# A nanobody against Immunity protein 10

The target is Immunity protein 10 from Alloalcanivorax, possibly a single domain of it.

Target sequence: MNATRVTFHARSVVLDHPEGFCYLLGFADDPENPERYLVLQRDFEALEAVEEAPGYYLEWCDPEHGGWGGVDTVTQTADALTLTFEAAVGEMLGLRCLTITFDAGGVDDATLSARLERMFRDCGVRLSLL

Starting nanobody: QVQLVESGGGLVQAGGSLRLSCAASGFLLRANIRHWYRQAPGKEREWVAAISIPSGRTHYADSVKGRFTISRDNAKNTVYLQMNSLKPEDTAVYYCNVNPFPFTGRDTDYWGQGTQVTVSA

Folding the sequences together gives this model.
């Protein structure tokens, strides 16, 4: 069975943790009452060894739809970001392909590109960035 | 919305220990950093410790390293602050803090009402 393909428009995009405790990428349809959101979180790799699995944590719309890793590809265009997921993770999330759109000029392309590379470094994700 | 309730404060002699708890209710992303802060009378609020909820990675202010331990129990949506070797200087109201929606770009942090810790000489 094919997992769902979803597109949502992010009215809120966060490219850095506001207090600087980790790497954070957040995309939400509504900044105050999100119904659809994707958040990626990763510990700073230069700080300390962590007993839990390395890499990034991913959460889709629901604290119960989260896990470590599972992104297959990321494609960045000027006004959108498209993610695909490894089959097992895609079925667990109910999500095969996610496209997040942004307002024109609402997200700096070079900044987003650098943050994506940092988030997914050494995690086997295939990146097609601007 | 999110509510945070701190508990476990009290009066303790110097050298003693206390364990604070902070239970969260309401919608809260698992991708989250939780914090403890404290405020002594007449002083500004001071950051004490932080924990990444997904990974359990911890951070501490220099003044408490080696004496305090932050931990979490994700099943109970609760974080703890184990405070050992307490000093009179640790006397303060302790607050837990979270930003449940880091998506806003504004300070939307939620704070508990605090729990008093008093360390007598």
């Amino acid at each position: 069975m094919n997992a769902t393909r979803v597109t949502f428009h992010a009215r809120s995009v966060v490219l850095d943790h506001p207090e600087g405790f980790c790497y954070l990428l957040g995309f939400a349809d509504d900044p105050e009452n999100p119904e659809r959101y994707l958040v990626l979180q990763r510990d700073f790799e230069a700080l300390e060894a962590v007993e839990e699995a390395p890499g990034y944590y991913l959460e889709w719309c629901d604290p119960e739809h989260g896990g470590w890793g599972g992104v297959d590809t990321v494609t960045q265009t000027a006004d959108a970001l498209t993610l695909t997921f490894e089959a097992a993770v895609g079925e667990m999330l109910g999500l095969r392909c996610l496209t997040i759109t942004f307002d024109a000029g609402g997200v700096d392309d070079a900044t987003l590109s650098a943050r994506l590379e940092r988030m997914f470094r050494d995690c086997g994700v295939r990146l097609s960035l601007l | 919305q999110v509510q945070l309730v701190e508990s476990g404060g009290g009066l303790v002699q110097a050298g003693g220990s206390l364990r604070l708890s902070c239970a969260a209710s309401g919608f809260l992303l698992r991708a989250n950093i939780r914090h403890w802060y404290r405020q002594a009378p007449g002083k500004e609020r001071e950051w004490v410790a932080a924990i990444s909820i997904p990974s359990g990675r911890t951070h501490y202010a220099d003044s408490v390293k080696g004496r305090f331990t932050i931990s979490r129990d994700n099943a109970k949506n609760t974080v703890y602050l184990q405070m050992n070797s307490l000093k009179p200087e640790d006397t303060a109201v302790y607050y837990c803090n979270v930003n449940p929606f880091p998506f806003t770009g504004r300070d939307t942090d939620y704070w508990g009402q605090g729990t008093q810790v008093t360390v007598s000489a």

The target's site spans strands bearing Phe21, Tyr37, Val39, Gln41, Tyr57, Glu59 and Trp68, and loops bearing Glu19, Glu32, Asp43 and several prolines. Numbering is sequential along each chain, not by antibody convention.

All structures and outcomes here are predicted by a model, and none comes from experiment. Each mutant carries replacements in the nanobody and is compared with its parent, the incumbent, meaning the best design so far.

## 1. Arg57Ile

The binder's Arg57, in CDR2, lies against target Asp43 and Leu47. With Arg57Ile, predicted association is on par with the starting design, which remains the incumbent. Isoleucine keeps these neighbours and reaches target Glu51, suggesting that a positive charge is dispensable here.

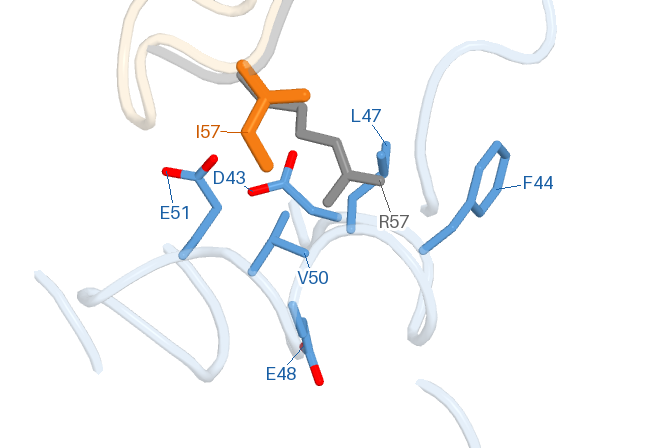
Arg57Ile near target Asp43, Leu47 and Glu51, with the old side chain gray, the new one orange and target residues blue. Here and below, any dashes link polar atoms that lie close in one sampled model; only those that persist from model to model count as bonds in the text.

## 2. Pro54Tyr

Pro54, in CDR2, nestles against target Gln41, Tyr57 and Trp68. Pro54Tyr makes the predicted interaction far weaker. No reliable pose emerges. Tyrosine may fit poorly where the compact proline sat, and it gives up proline's restraint on the backbone.

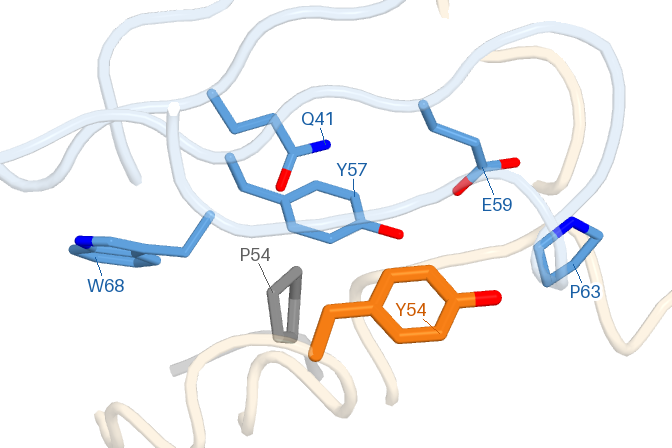
Pro54Tyr beside target Gln41, Tyr57 and Trp68.

## 3. Leu29Ser+Pro102Arg+Asp107Ser

Leu29, in CDR1, touches target Tyr37, Val39 and Glu59. In CDR3, Pro102 grazes target Val14 and Leu24, while Asp107 has no lasting partner. When these replacements are modeled, the complex is stabilized, and the mutant becomes the incumbent.

The pose shifts. Arg102 rests on target Pro18 and forms a salt bridge with target Glu19, while neither serine makes steady contact. The new charge pair is a plausible cause, though the replacements cannot be separated here.

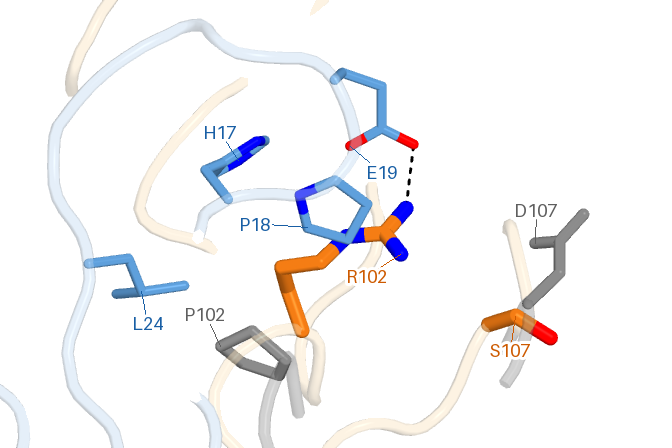
Pro102Arg and Asp107Ser, with target His17, Pro18, Glu19 and Leu24.

## 4. Pro54Ala

Pro54 now contacts target Tyr57 and Trp68. As a result of Pro54Ala, much predicted affinity is lost. The model cannot place this mutant confidently. Since a small side chain fares as poorly as a large one, proline's shape or rigidity probably matters.

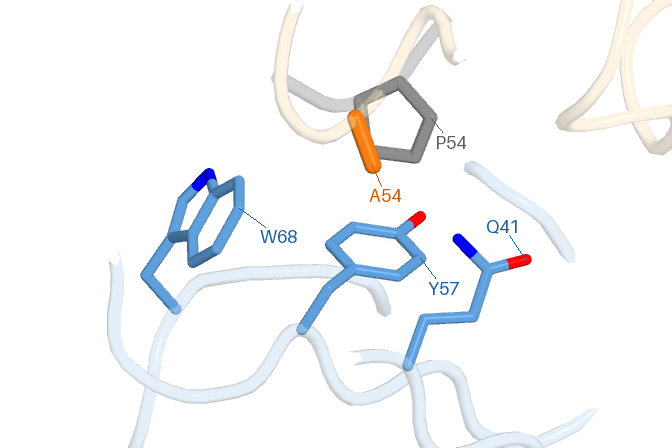
Pro54Ala among target Gln41, Tyr57 and Trp68.

## 5. Pro54Ala+Arg106Glu+Thr108Glu

Pro54 meets the same target rings. In CDR3, Arg106 lies along target Pro31 and Glu32, holding the latter by a salt bridge and a hydrogen bond to its backbone; Thr108 has no steady contact. After these replacements, computed affinity is far lower. The pose is unresolved, and Pro54Ala alone could account for that, so little is learned about the glutamates.

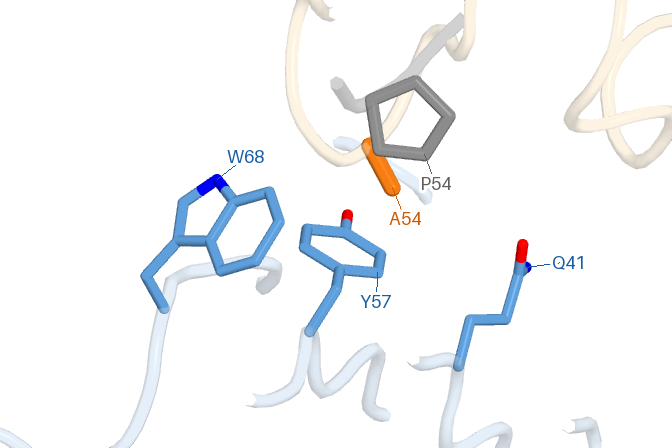
Pro54Ala, shown with target Gln41, Tyr57 and Trp68.

## 6. Ile33Leu+Pro54Lys+Arg102Leu

Ile33, in CDR1, touches target Phe21, Pro54 meets target Tyr57 and Trp68, and Arg102 pairs with target Glu19. Placed in the incumbent, these replacements shift predicted binding very unfavorably.

In an altered pose, Leu33 meets target Gln41, Lys54 retains only target Trp68, and Leu102 finds no stable partner. Losing the proline and the salt bridge may both contribute.

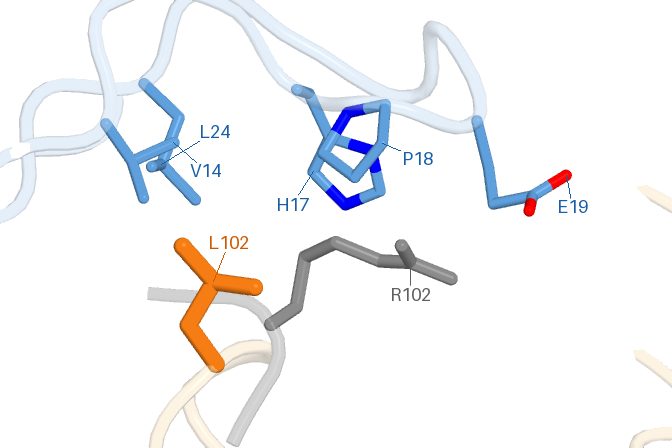
Arg102Leu near target Pro18, Glu19 and Leu24.

## 7. Arg106Glu

Arg106 bonds to both the side chain and backbone of target Glu32. For the binder carrying Arg106Glu alone, predicted association is strongly disfavored. The glutamate stays against target Pro31 and Glu32 but forms neither bond. Attraction has probably turned into repulsion between neighbouring carboxylates.

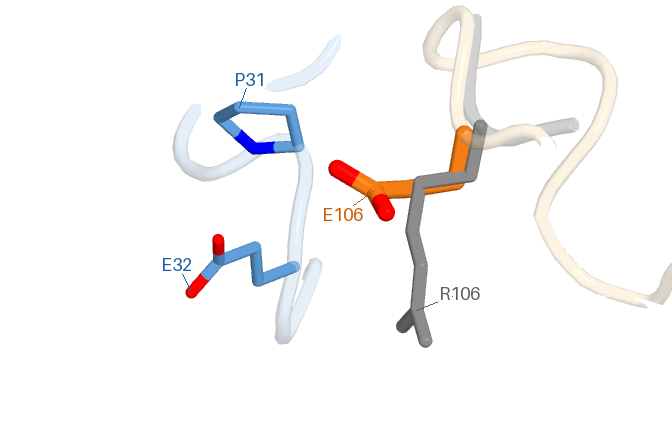
Arg106Glu beside target Pro31 and Glu32.

## 8. Thr108Glu

Thr108 makes no sustained contact with the target. Relative to the incumbent, Thr108Glu makes the computed interaction far weaker. No dependable pose is found, and the contacts offer no explanation. Added negative charge near an acidic target, or a change in CDR3 shape, might be responsible.

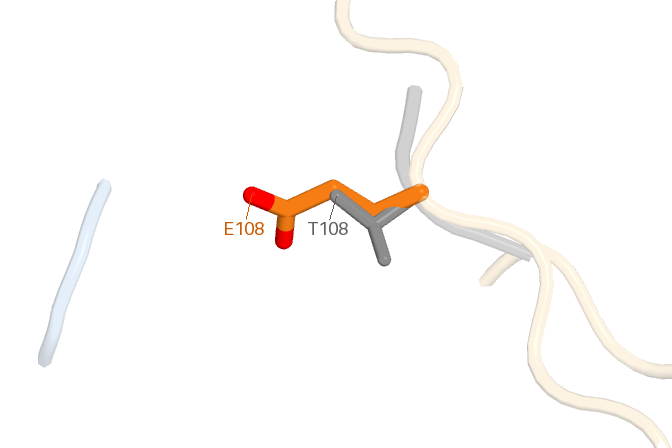
Thr108Glu laid onto the incumbent's pose, with no target residue close enough to draw.

## 9. Pro54Ala+Pro100Asp+Arg106Glu

Pro54 contacts target Tyr57 and Trp68, Arg106 grips target Glu32, and Pro100, in CDR3, has no regular partner. When this combination is modeled, the complex is destabilized.

The binder repositions: Ala54 keeps target Tyr57, neither new acid makes steady contact, and Arg102 loses its salt bridge. The setback is smaller than with Pro54Ala or Arg106Glu alone, perhaps because binder Ser29 and Arg30 gain hydrogen bonds to target Glu59.

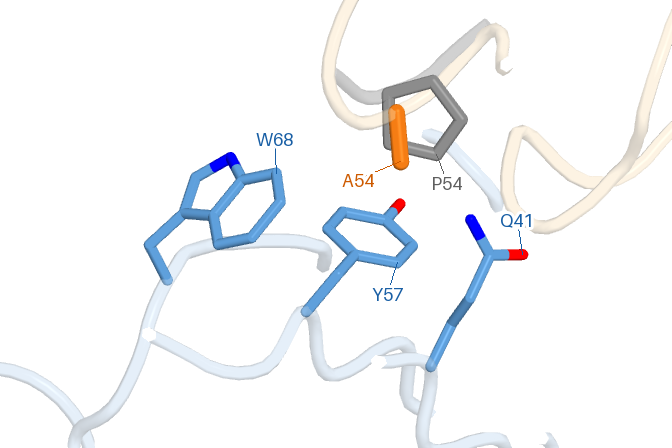
Pro54Ala in the triple mutant, with target Gln41, Tyr57 and Trp68.

## 10. Ser55Glu

Ser55, in CDR2, hydrogen-bonds to target Asp43 and touches target Trp68. With Ser55Glu, a large share of the predicted affinity is lost. The Trp68 contact survives, but an acid now faces Asp43 in place of a hydrogen-bond donor, and repulsion is the likely cost. Binder Ser52 also loses its bond to target Gln41.

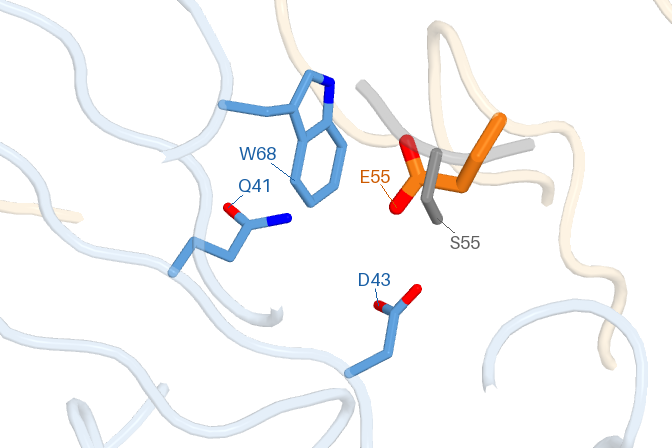
Ser55Glu near target Gln41, Asp43 and Trp68.

## 11. Asn32Asp+His59Ile+Thr104Val

Asn32, in CDR1, brushes target Gln41, Tyr57 and Glu59, and His59, in CDR2, rests on target Phe21. Thr104, in CDR3, touches target Ala28, Pro31 and Pro34, hydrogen-bonding to Pro31 and, through its own backbone, to target Ser12. After these replacements, predicted affinity is about the same, so the incumbent stays.

The backbone of Asp32 bonds to target Gln41, while Ile59 scarcely reaches target Phe21. Val104 keeps the Ser12 bond but, lacking a hydroxyl, loses the one to Pro31. Gains and losses may cancel.

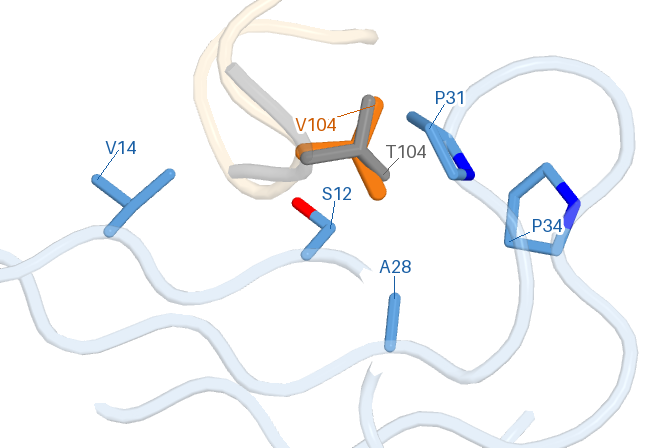
Thr104Val among target Ser12, Ala28, Pro31 and Pro34.

## 12. Arg102Pro

Arg102 lies on target Pro18 and pairs with target Glu19. Restoring the original proline shifts modeled binding sharply for the worse. No convincing pose remains. This isolates one replacement from mutant 3 and shows that the incumbent depends on the arginine, probably for its salt bridge.

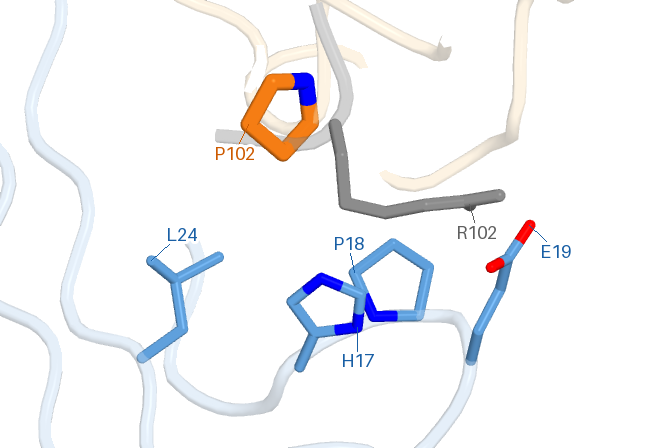
Arg102Pro beside target His17, Pro18, Glu19 and Leu24.

## 13. Arg30Gln

Arg30, in CDR1, touches only target Pro63. For the binder carrying Arg30Gln, predicted association is favored, and it becomes the incumbent.

Gln30 lies against target Tyr57 and bonds through its backbone to target Glu59. Binder Ser29 also bonds to Glu59, and binder Phe27 gains target Tyr37 and Pro63. Arginine made the same Tyr57 and Glu59 contacts in other poses, so glutamine may simply help the loop settle there.

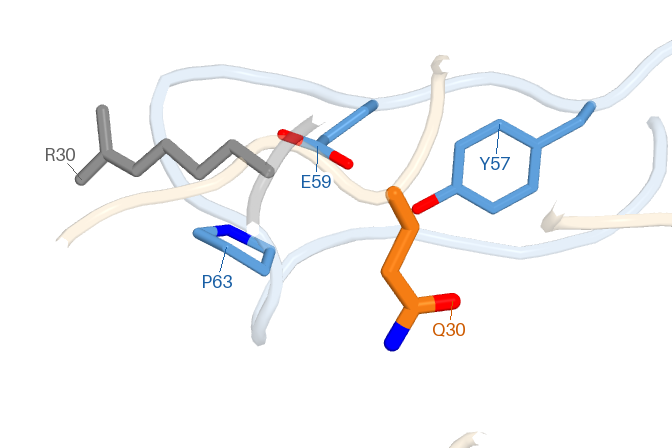
Arg30Gln with target Tyr57, Glu59 and Pro63, the old binder laid onto the new pose.

## 14. His59Trp

The binder's His59 rests on target Phe21. His59Trp makes the predicted interaction stronger and is carried forward. Tryptophan has the same partner, but its broader ring probably buries more of that hydrophobic side chain. Binder Asp109 also no longer sits close to the like charge of target Glu19, which may help.

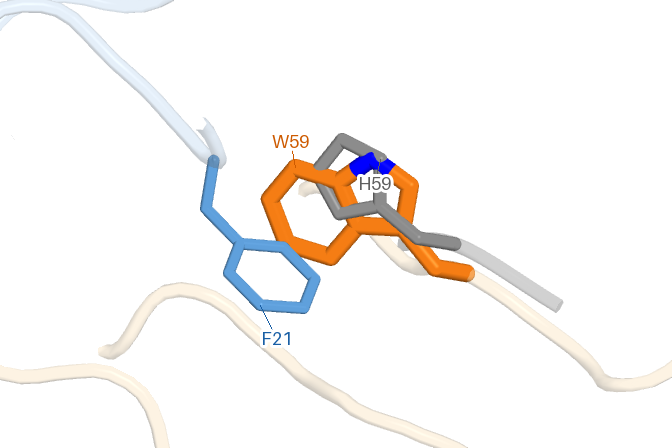
His59Trp against target Phe21.

## 15. Phe101Tyr

Phe101, in CDR3, leans on target Pro34. When Phe101Tyr is modeled, the complex is essentially unaffected, and phenylalanine is retained. Tyrosine makes the same contact, and its hydroxyl apparently adds nothing.

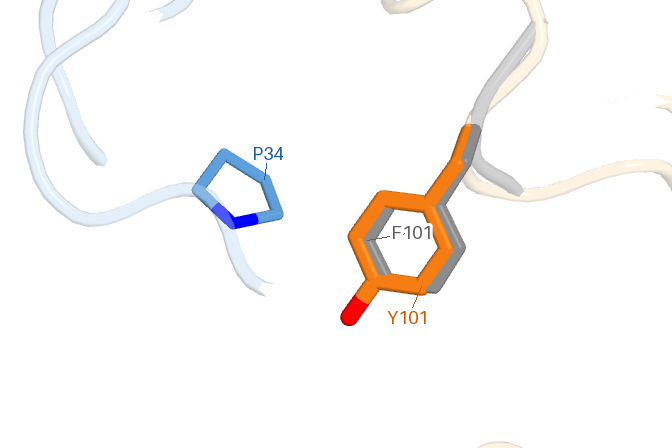
Phe101Tyr against target Pro34.

## 16. Phe103Glu

Phe103, in CDR3, sits against target Tyr37 and Val39. As a result of Phe103Glu, predicted affinity falls steeply. The model finds no trustworthy arrangement. A carboxylate is costly to bury and probably cannot stand in for a ring on this nonpolar patch.

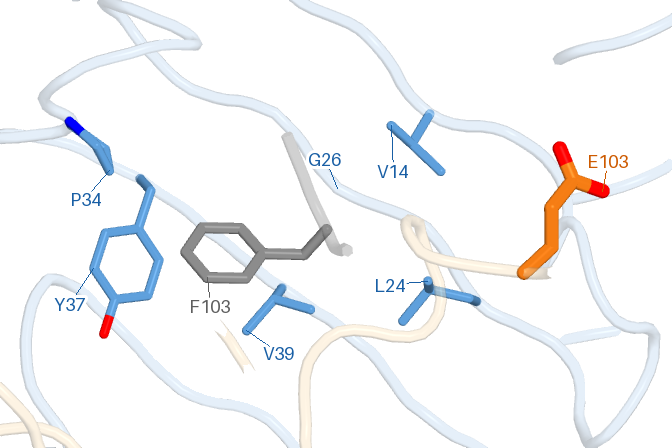
Phe103Glu laid onto the incumbent's pose, near target Leu24, Tyr37 and Val39.

## 17. Leu28Ile+Pro54Ala+Thr104Ala

Leu28, in CDR1, skims target Pro63. Pro54 meets target Gln41, Tyr57 and Trp68, and Thr104 bonds to target Ser12 and Pro31. After these replacements, expected affinity is far lower. The pose is uncertain. Pro54Ala is the leading suspect, given its earlier effect alone, but the others may contribute.

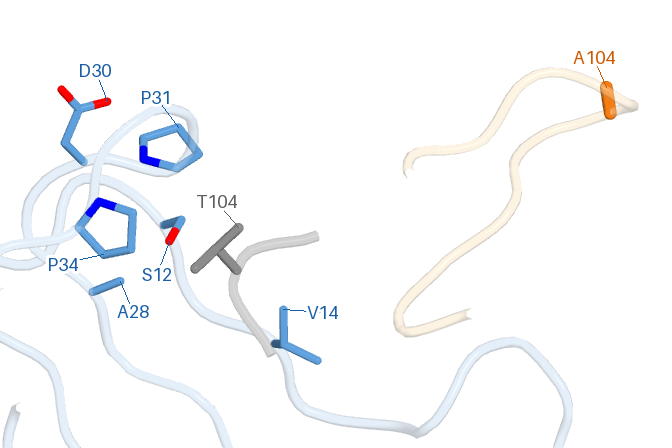
Thr104Ala laid onto the incumbent's pose, near target Ser12, Ala28, Pro31 and Pro34.

## What the target asks of a binder

The best design is mutant 14, carrying Leu29Ser+Arg30Gln+His59Trp+Pro102Arg+Asp107Ser. It is predicted to bind far better than the start, with a confidently modeled interface.

Final nanobody: QVQLVESGGGLVQAGGSLRLSCAASGFLSQANIRHWYRQAPGKEREWVAAISIPSGRTWYADSVKGRFTISRDNAKNTVYLQMNSLKPEDTAVYYCNVNPFRFTGRSTDYWGQGTQVTVSA

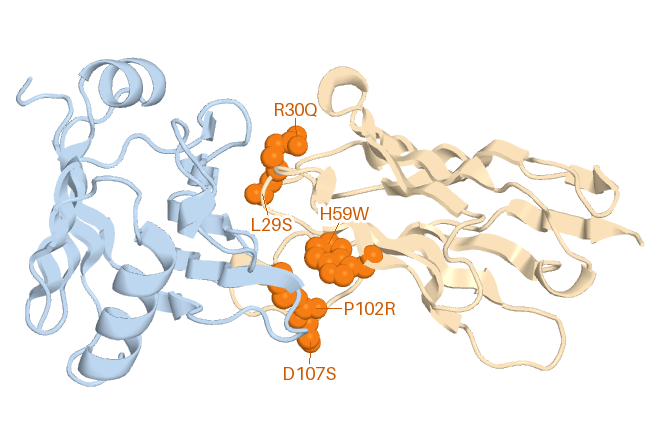
The final complex, with the target pale blue, the binder pale orange and side chains that differ from the start as orange spheres.

The predictions favor hydrophobic rings at the centre of the interface: proline at binder position 54 against target Tyr57 and Trp68, phenylalanine at 103 on target Tyr37 and Val39, and tryptophan at 59 on target Phe21. Around these, they favor arginines at 102 and 106 for target Glu19 and Glu32, serine at 55 for target Asp43, and glutamine at 30, with CDR1 bonded to target Glu59.

Binder position 57 tolerates isoleucine, and 101 accepts phenylalanine or tyrosine. The predictions argue against replacing Pro54 or Arg102, and against glutamate at 55, 103, 106 or 108, especially where it would face a target acid or cover a nonpolar surface.